The target is the STAS/SEC14 domain-containing protein of Owenweeksia hongkongensis.

Target sequence: MKHVFRILPEHKLIIELCGSSFGLDDYIEFKKREITHPDFNPEYDILSDLRCSNFTVPAKDVHKMVTFFKESIRLDIDRKGCLLTLEPLQTAYSMLFEKHMTDSIVTWKVCTTEVEALSWLHYPLSLTKLEEILEELKSESLM

Starting antibody Fv, with heavy (HC) and light (LC) chains each numbered sequentially: VH: EVQLQQSGAELVRPGALVKLSCKASGFSLKSRYIHWVKQRPEQGLELIGWINLKNGETIYDPKFQDKASITADTSSNTAYLQLSSLTSEDTAVYYCARLVSSRSNYWGQGTTLTVSS VL: DIKMTQSPSSMSASLGESVTITCKASRDLLRSVSWYQQKPWKSPKTLIYYAIKLADGVPSRFSGSGSGQDYSLTISSLESDDTATYYCLQLLSELHTFGSGTKLELK

Backbone model:
Amino acid sequence: MKHVFRILPEHKLIIELCGSSFGLDDYIEFKKREITHPDFNPEYDILSDLRCSNFTVPAKDVHKMVTFFKESIRLDIDRKGCLLTLEPLQTAYSMLFEKHMTDSIVTWKVCTTEVEALSWLHYPLSLTKLEEILEELKSESLM
Amino acid sequence: EVQLQQSGAELVRPGALVKLSCKASGFSLKSRYIHWVKQRPEQGLELIGWINLKNGETIYDPKFQDKASITADTSSNTAYLQLSSLTSEDTAVYYCARLVSSRSNYWGQGTTLTVSS
Amino acid sequence: DIKMTQSPSSMSASLGESVTITCKASRDLLRSVSWYQQKPWKSPKTLIYYAIKLADGVPSRFSGSGSGQDYSLTISSLESDDTATYYCLQLLSELHTFGSGTKLELK
């Protein structure tokens, strides 16, 4: 599975479906594609679905992902992000990322259910719609 | 209304020290970026440096590293630019600004500094 | 150090014409570019953020474009109020770099 995303201007939301192998260079390349996309808006909230990901980035290098994000977008307004996890290692990496982001522009929350994620983001869209988009993204990730 | 209100014009002698101020209204400086920009008469804009009030980090253009000191007081919602060892080359308009990747970009009205013997 | 090459340095144009100002960077800016307008004796005003996004209250005849190393500001249907100097700014590196400016005068 490769990293894929959908930008939803009508919902002021970015949905990311993260790929099965999650390395530092893969993350940077993915984020470059996202932030240069014509529909990208730095003020949109983010839902990152990590439930299919096996992290290959060393824990000591998680700060490099945070540094790239901060340097690529000079933003000082609050955004909400959700890191949607299933497996304990995904949750552990997400909590480490969240810790490095405490002094950043995005308030991240680690969520273990889609309902929890939507609640954190103030239901920008319905659960049914979110699941439809994630299913479409899963198909795109295998192409 | 969001504004960056700068202190009044300064006339100073060479070798002096001056502290310019920039008071924010309509938003808090807490956790924000504030930039200082120099413009000499009939010249372009050049960055002096900036402060990230989220973590207290300051960044200076190397040209200004021994000339300028950027500070802020979040309790008074005011940012400061201190310039030392003034020469005629420091005669300029100085702007404070919030220069970010979002639509929340703002400029102060500028402070004219004249360094004259 | 990211170098910004802005061109032209000055230009004259007639009311109702369209003009384009360019900034070329020494590296890919990932659209981390803003455009500012400075009228005589005034502080700068933000026109465009994130390369293509129009700032609040700015007329739609202003537009930004570009990606990679090449960025442009276009002003369509010029009005007399558009007499100003225009600057680009890169925000990618910590040492933000302004372009040298483009002075626009109406004939």

All structures and binding outcomes described here are computed predictions, unsupported by affinity measurements.

## Trial 1: HC Y33F

HC Y33, in CDR-H1, packs against target R74 and D76 and hydrogen-bonds to D76 through its backbone. Removing its hydroxyl is predicted to be beneficial, and the variant becomes the incumbent. HC F33 keeps these interactions and adds target L75, although HC R103 and LC H96 lose packing elsewhere. The less polar ring may sit more comfortably beside the leucine.

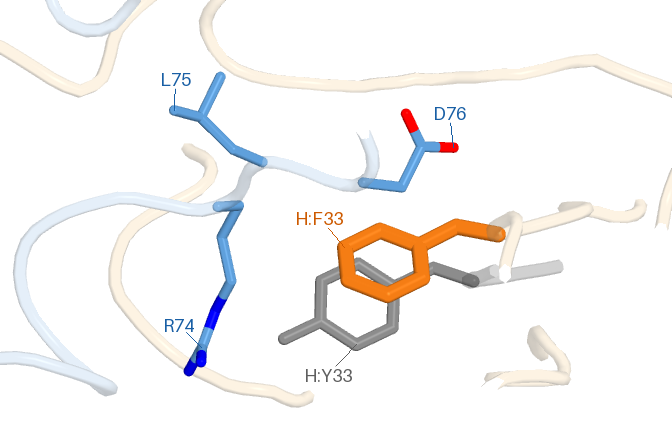
HC Y33F beside target R74, L75 and D76, with the old side chain gray, the new one orange and target residues blue. These views use one predicted model apiece and draw its polar contacts as dashes; the text goes by what most predictions agree on, which may be fewer bonds.

## Trial 2: LC I52N+K53H

In CDR-L2, LC I52 rests on target P38, while LC K53 hydrogen-bonds to the backbone of target P38 and F40 and packs against N41. The modelled interface improves, and both mutations are retained. LC N52 now supplies the bond to P38, and LC H53 preserves the contacts with F40 and N41. Compact polar side chains plausibly suit this loop's exposed backbone, though their individual contributions are unresolved.

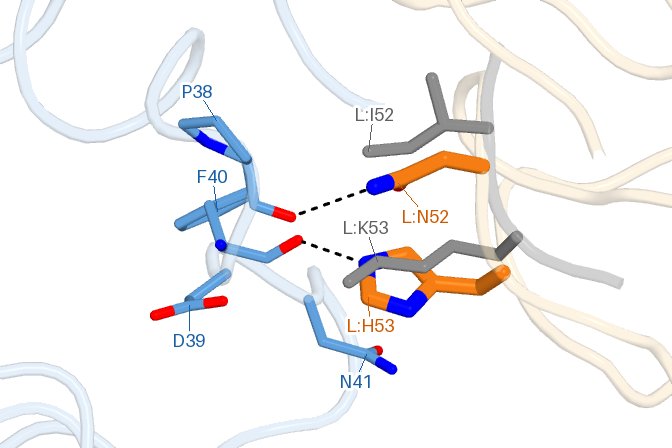
LC I52N+K53H with target P38, D39, F40 and N41.

## Trial 3: HC R98Q + LC Y50D

HC R98 forms a salt bridge with target D76; LC Y50 hydrogen-bonds to the backbone of target I35 and lies against F40 and P42. Predicted binding is sharply reduced, and the pair is discarded. The antibody adopts a different pose in which neither new residue holds a steady contact. Losing a charge pair and an aromatic contact together probably removes too much support.

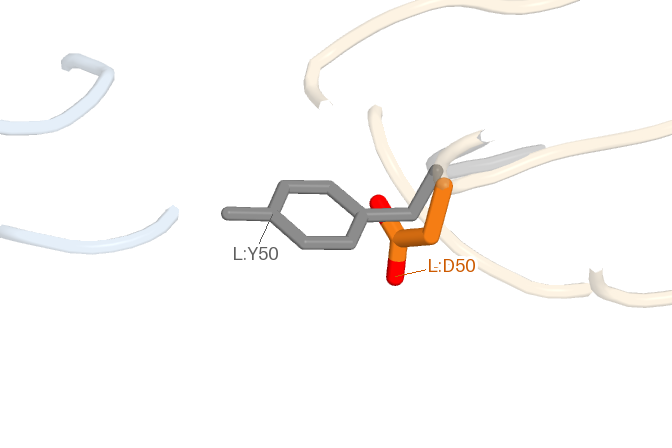
LC Y50D, with the old binder laid onto the new pose and no target residue near enough to draw.

## Trial 4: HC F33L + LC L92D

In the incumbent, HC F33 packs against target L75 and D76, and LC L92, in CDR-L3, against target S72; their backbones bond to D76 and R74, respectively. The combination is predicted to be severely damaging and is rejected. No reliable binding arrangement emerges, so the loss of the ring cannot be distinguished from the introduction of a charge.

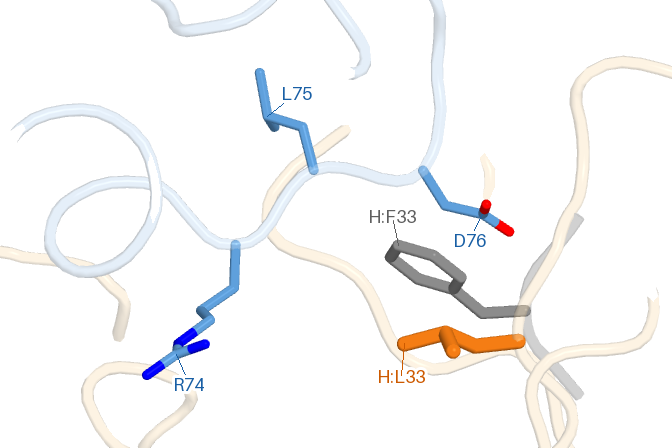
HC F33L with target R74, L75 and D76.

## Trial 5: LC S32N+L92F

LC S32 only grazes target S72, against which LC L92 packs while its backbone bonds to target R74. The modelled interface deteriorates markedly, leaving the incumbent in place. LC N32 gains a hydrogen bond to the S72 backbone, but LC F92 loses the R74 bond and merely brushes the target. Several heavy-chain contacts also disappear, suggesting that the two larger side chains disturb the overall fit.

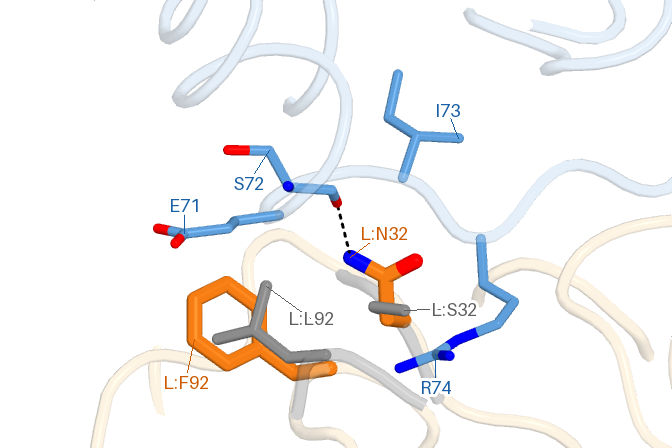
LC S32N+L92F with target E71, S72, I73 and R74.

## Trial 6: HC V100N + LC S93G

HC V100, in CDR-H3, packs against target D76, whereas LC S93 has only marginal contact with target R74. These mutations are predicted to be advantageous and are carried forward. HC N100 hydrogen-bonds to D76 and reaches target L75, and the LC G93 backbone bonds to R74, while that of LC L91 ceases to. An amide is a better chemical partner for a carboxylate than valine is, and glycine may let CDR-L3 adjust around the arginine; either could explain the gain.

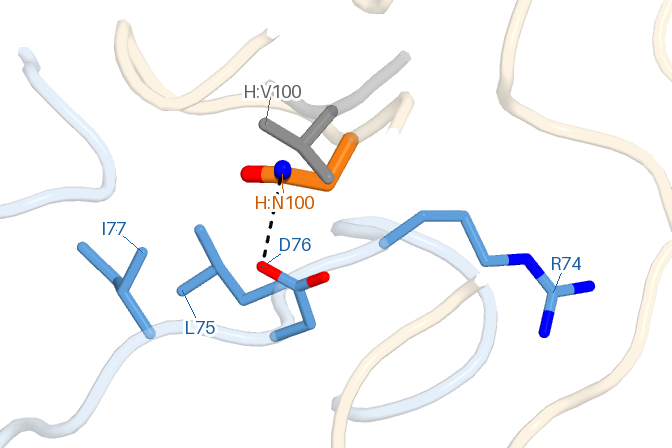
HC V100N with target R74, L75, D76 and I77.

## Trial 7: LC R31D+G93A

LC R31, in CDR-L1, lies against target T36, and LC G93 makes its backbone bond to target R74. Their replacement is predicted to be strongly deleterious, and the incumbent stands. The complex cannot be modelled with confidence. Charge reversal or reduced backbone freedom could be responsible, but no contacts are available to decide between them.

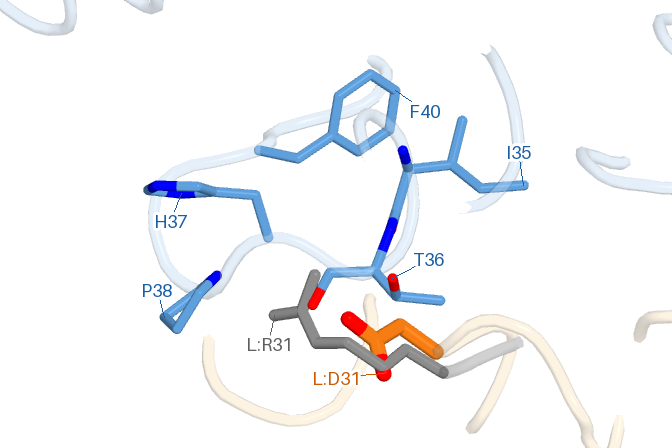
LC R31D, laid onto the earlier design's pose, with target I35, T36, H37, P38 and F40.

## Trial 8: HC F33E

HC F33 now spans target R74, L75 and D76, with a backbone bond to the last. With glutamate here, predicted binding is reduced, so phenylalanine stays. HC E33 forms a salt bridge with R74 but gives up the packing and the backbone bond, and HC R32 and R98 no longer pack against D76. A single charge pair apparently cannot replace the broad surface of a ring, particularly near an acidic target residue.

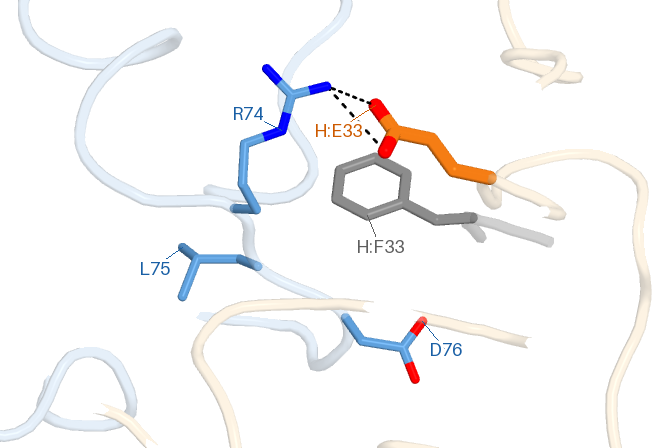
HC F33E with target R74, L75 and D76.

## Trial 9: HC N100D+S101D

HC N100 hydrogen-bonds to target D76, and HC S101 engages the backbone of target R74 through both its own backbone and its hydroxyl. The paired aspartates are predicted to be highly damaging and are not kept. The bonds to R74 persist, but HC D100 places a negative charge close to that of D76. Repulsion is a likely cause, although HC D101 may also contribute.

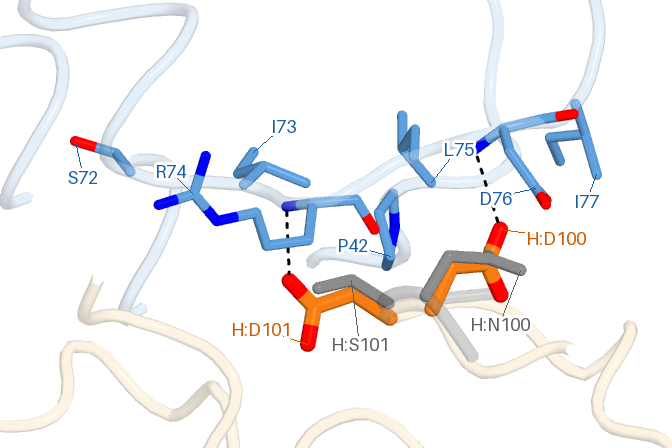
HC N100D+S101D with target P42 and residues S72 to I77.

## Trial 10: HC W50F

HC W50, in CDR-H2, packs against target R74. The modelled interface deteriorates with the smaller ring, and tryptophan is retained. HC F50 makes no lasting contact, and LC L91 also loses its packing on R74. The larger indole appears necessary to reach the arginine and may help position it between the two chains.

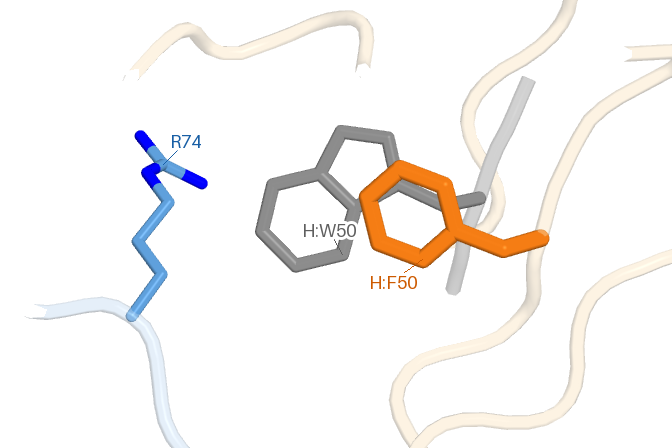
HC W50F with target R74.

## Trial 11: LC L30N+Y49K

LC L30 nestles among target K32, I35, T36 and F68, while the framework residue LC Y49 hydrogen-bonds to target N41 and E43. Predicted binding is greatly reduced, and both mutations are dropped. No credible complex is obtained. The pair removes a hydrophobic contact with the target's helices and an aromatic hydrogen-bonding group, and either loss might be decisive.

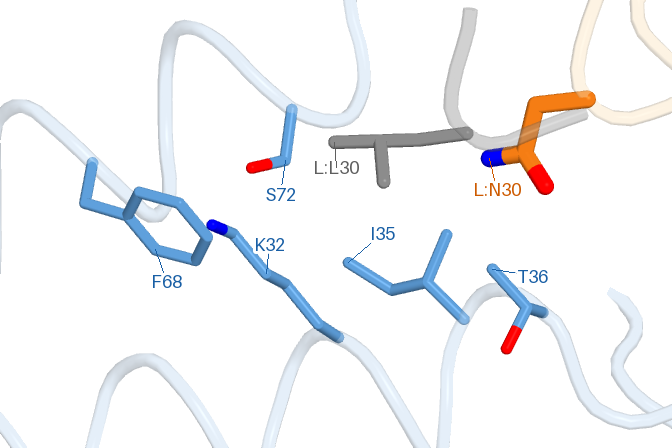
LC L30N with target K32, I35, T36, F68 and S72.

## Trial 12: LC R31N+Y50W

LC R31 packs against target T36, and LC Y50 covers target F40 and P42 while bonding to the I35 backbone. The change is predicted to be beneficial and yields a new incumbent. LC N31 adds a hydrogen bond to the T36 backbone. LC W50 keeps the tyrosine's interactions and extends its packing to target I35 and I73. Fuller coverage of this hydrophobic patch is a plausible reason, though the tryptophan is not tested alone.

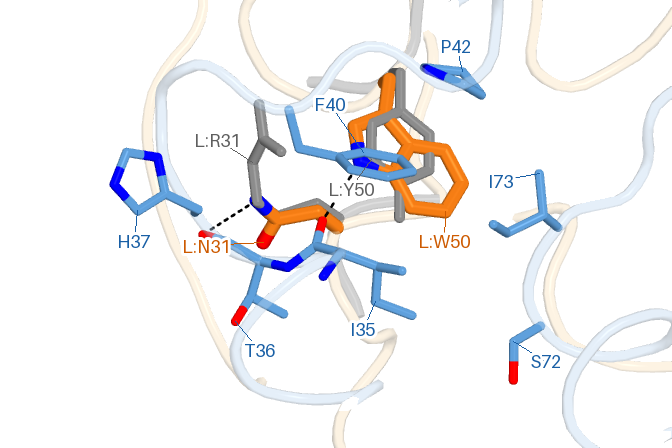
LC R31N+Y50W with target I35, T36, H37, F40, P42, S72 and I73.

## Trial 13: HC S101E + LC L30H

HC S101 packs against target P42 and R74 and bonds to the R74 backbone; LC L30 contacts target K32, I35, T36 and F68. This pair is predicted to be very deleterious and is set aside. HC E101 loses P42 and the side-chain hydrogen bond, while LC H30 loses T36 and F68. Both sites seem to fit their original residues more closely, so the penalty cannot be assigned to one.

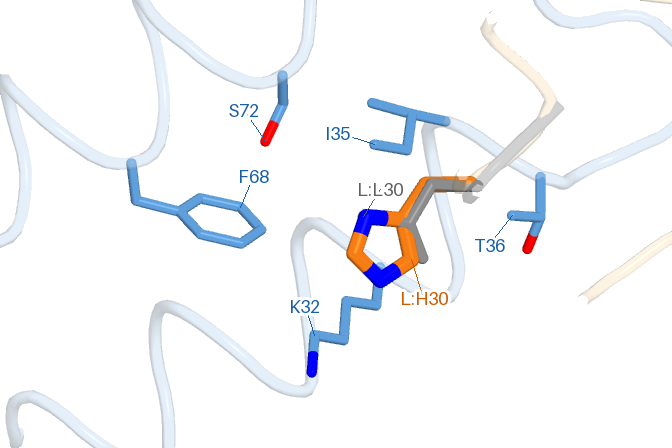
LC L30H with target K32, I35, T36, F68 and S72.

## Trial 14: LC N31H

LC N31 packs against target T36 and hydrogen-bonds to its backbone. Histidine is predicted to be neutral, and the incumbent is unchanged. LC H31 keeps the packing without the bond, implying that this bond contributes little and pointing indirectly to LC W50 as the more important mutation in trial 12.

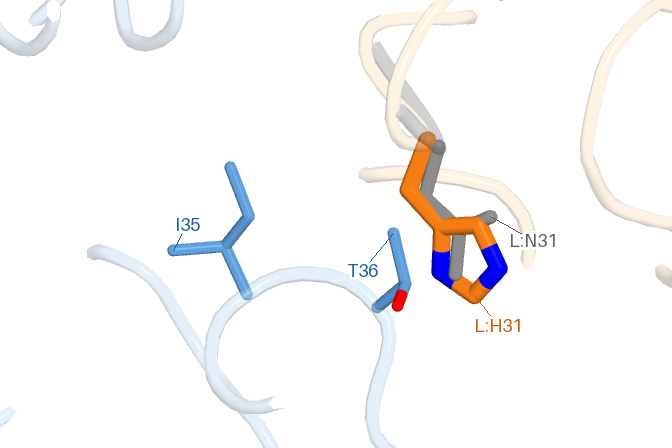
LC N31H with target I35 and T36.

## Trial 15: HC R103F + LC L92M

HC R103 engages target E43 through packing, a backbone hydrogen bond and a salt bridge. LC L92 packs against target S72 and bonds through its backbone to R74. Predicted binding is reduced, and neither mutation is adopted. HC F103 retains the packing and backbone bond but cannot pair with the charge, while LC M92 only skims target E71 and S72. Both losses probably matter.

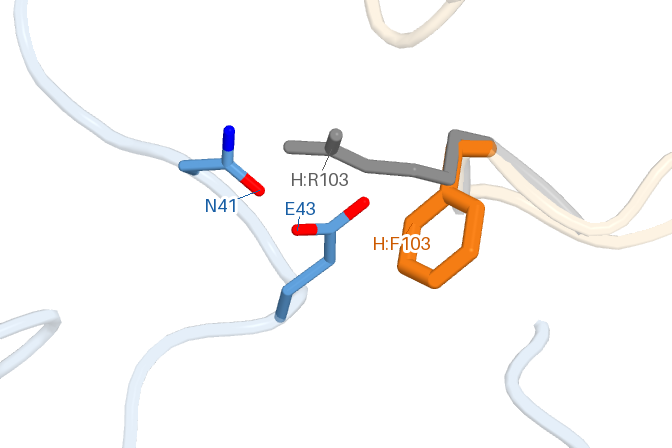
HC R103F with target N41 and E43.

## Trial 16: HC S31R+F33Y

HC S31 lightly touches target D76 and I105, and HC F33 lies across target R74, L75 and D76. The combination is predicted to be tolerated, with no clear gain to displace the incumbent. HC R31 remains peripheral, while HC Y33 preserves the packing and adds a bond to the L75 backbone. The advantage of phenylalanine in trial 1 may therefore depend on its surroundings.

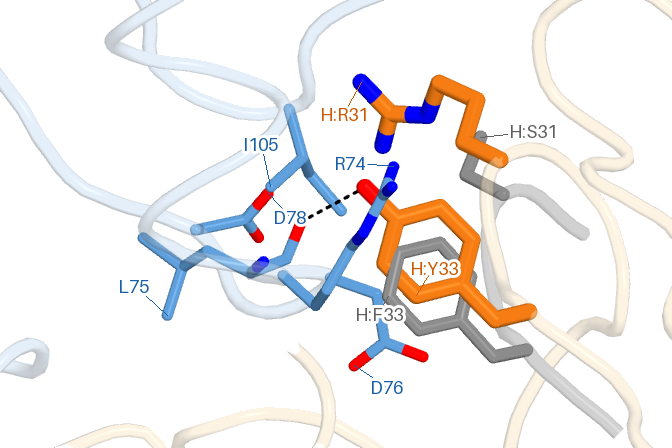
HC S31R+F33Y with target R74, L75, D76, D78 and I105.

## Trial 17: HC S102K

HC S102 packs against target E43 and I77. The modelled interface deteriorates substantially, and serine is kept. HC K102 touches the same residues without forming a salt bridge to E43. These contacts do not explain the penalty, although a long, charged side chain may be hard to accommodate here.

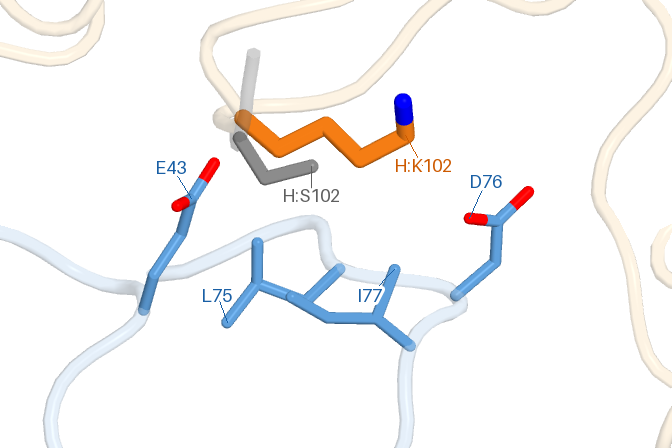
HC S102K with target E43, L75, D76 and I77.

## What the predictions favor

The best design is the incumbent from trial 12, which combines HC Y33F+V100N with LC R31N+Y50W+I52N+K53H+S93G. Its interface is confidently modelled, and its predicted binding is far better than that of the starting antibody.

Final sequence: VH: EVQLQQSGAELVRPGALVKLSCKASGFSLKSRFIHWVKQRPEQGLELIGWINLKNGETIYDPKFQDKASITADTSSNTAYLQLSSLTSEDTAVYYCARLNSSRSNYWGQGTTLTVSS VL: DIKMTQSPSSMSASLGESVTITCKASRDLLNSVSWYQQKPWKSPKTLIYWANHLADGVPSRFSGSGSGQDYSLTISSLESDDTATYYCLQLLGELHTFGSGTKLELK

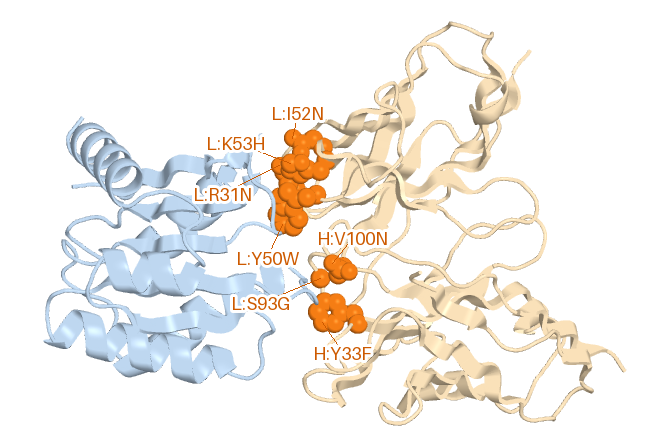
The final complex, with the target pale blue, the binder pale orange and side chains that differ from the start shown as orange spheres.

The predictions favor a binder that encloses the target's R74–D76 loop. This calls for an aromatic ring at HC 33, tryptophan at HC 50, arginine at HC 98 and a neutral amide at HC 100, with HC S101 and the backbone of LC L91, L92 and G93 hydrogen-bonding to R74. Near target E43, the favored arrangement is LC Y49, a small serine at HC 102 and arginine at HC 103.

On the light-chain side, the hydrophobic surface around target I35 suits leucine at LC 30 and a large aromatic at LC 50. The backbone of target P38 and F40 suits compact polar residues at LC 52 and 53, while LC 31 accepts either asparagine or histidine.

Several of these preferences rest on paired mutations and remain provisional. The predictions argue against adding acidic residues to the interface, especially near target D76, as well as against shrinking HC W50, placing lysine at HC 102, or trading close packing for an isolated salt bridge.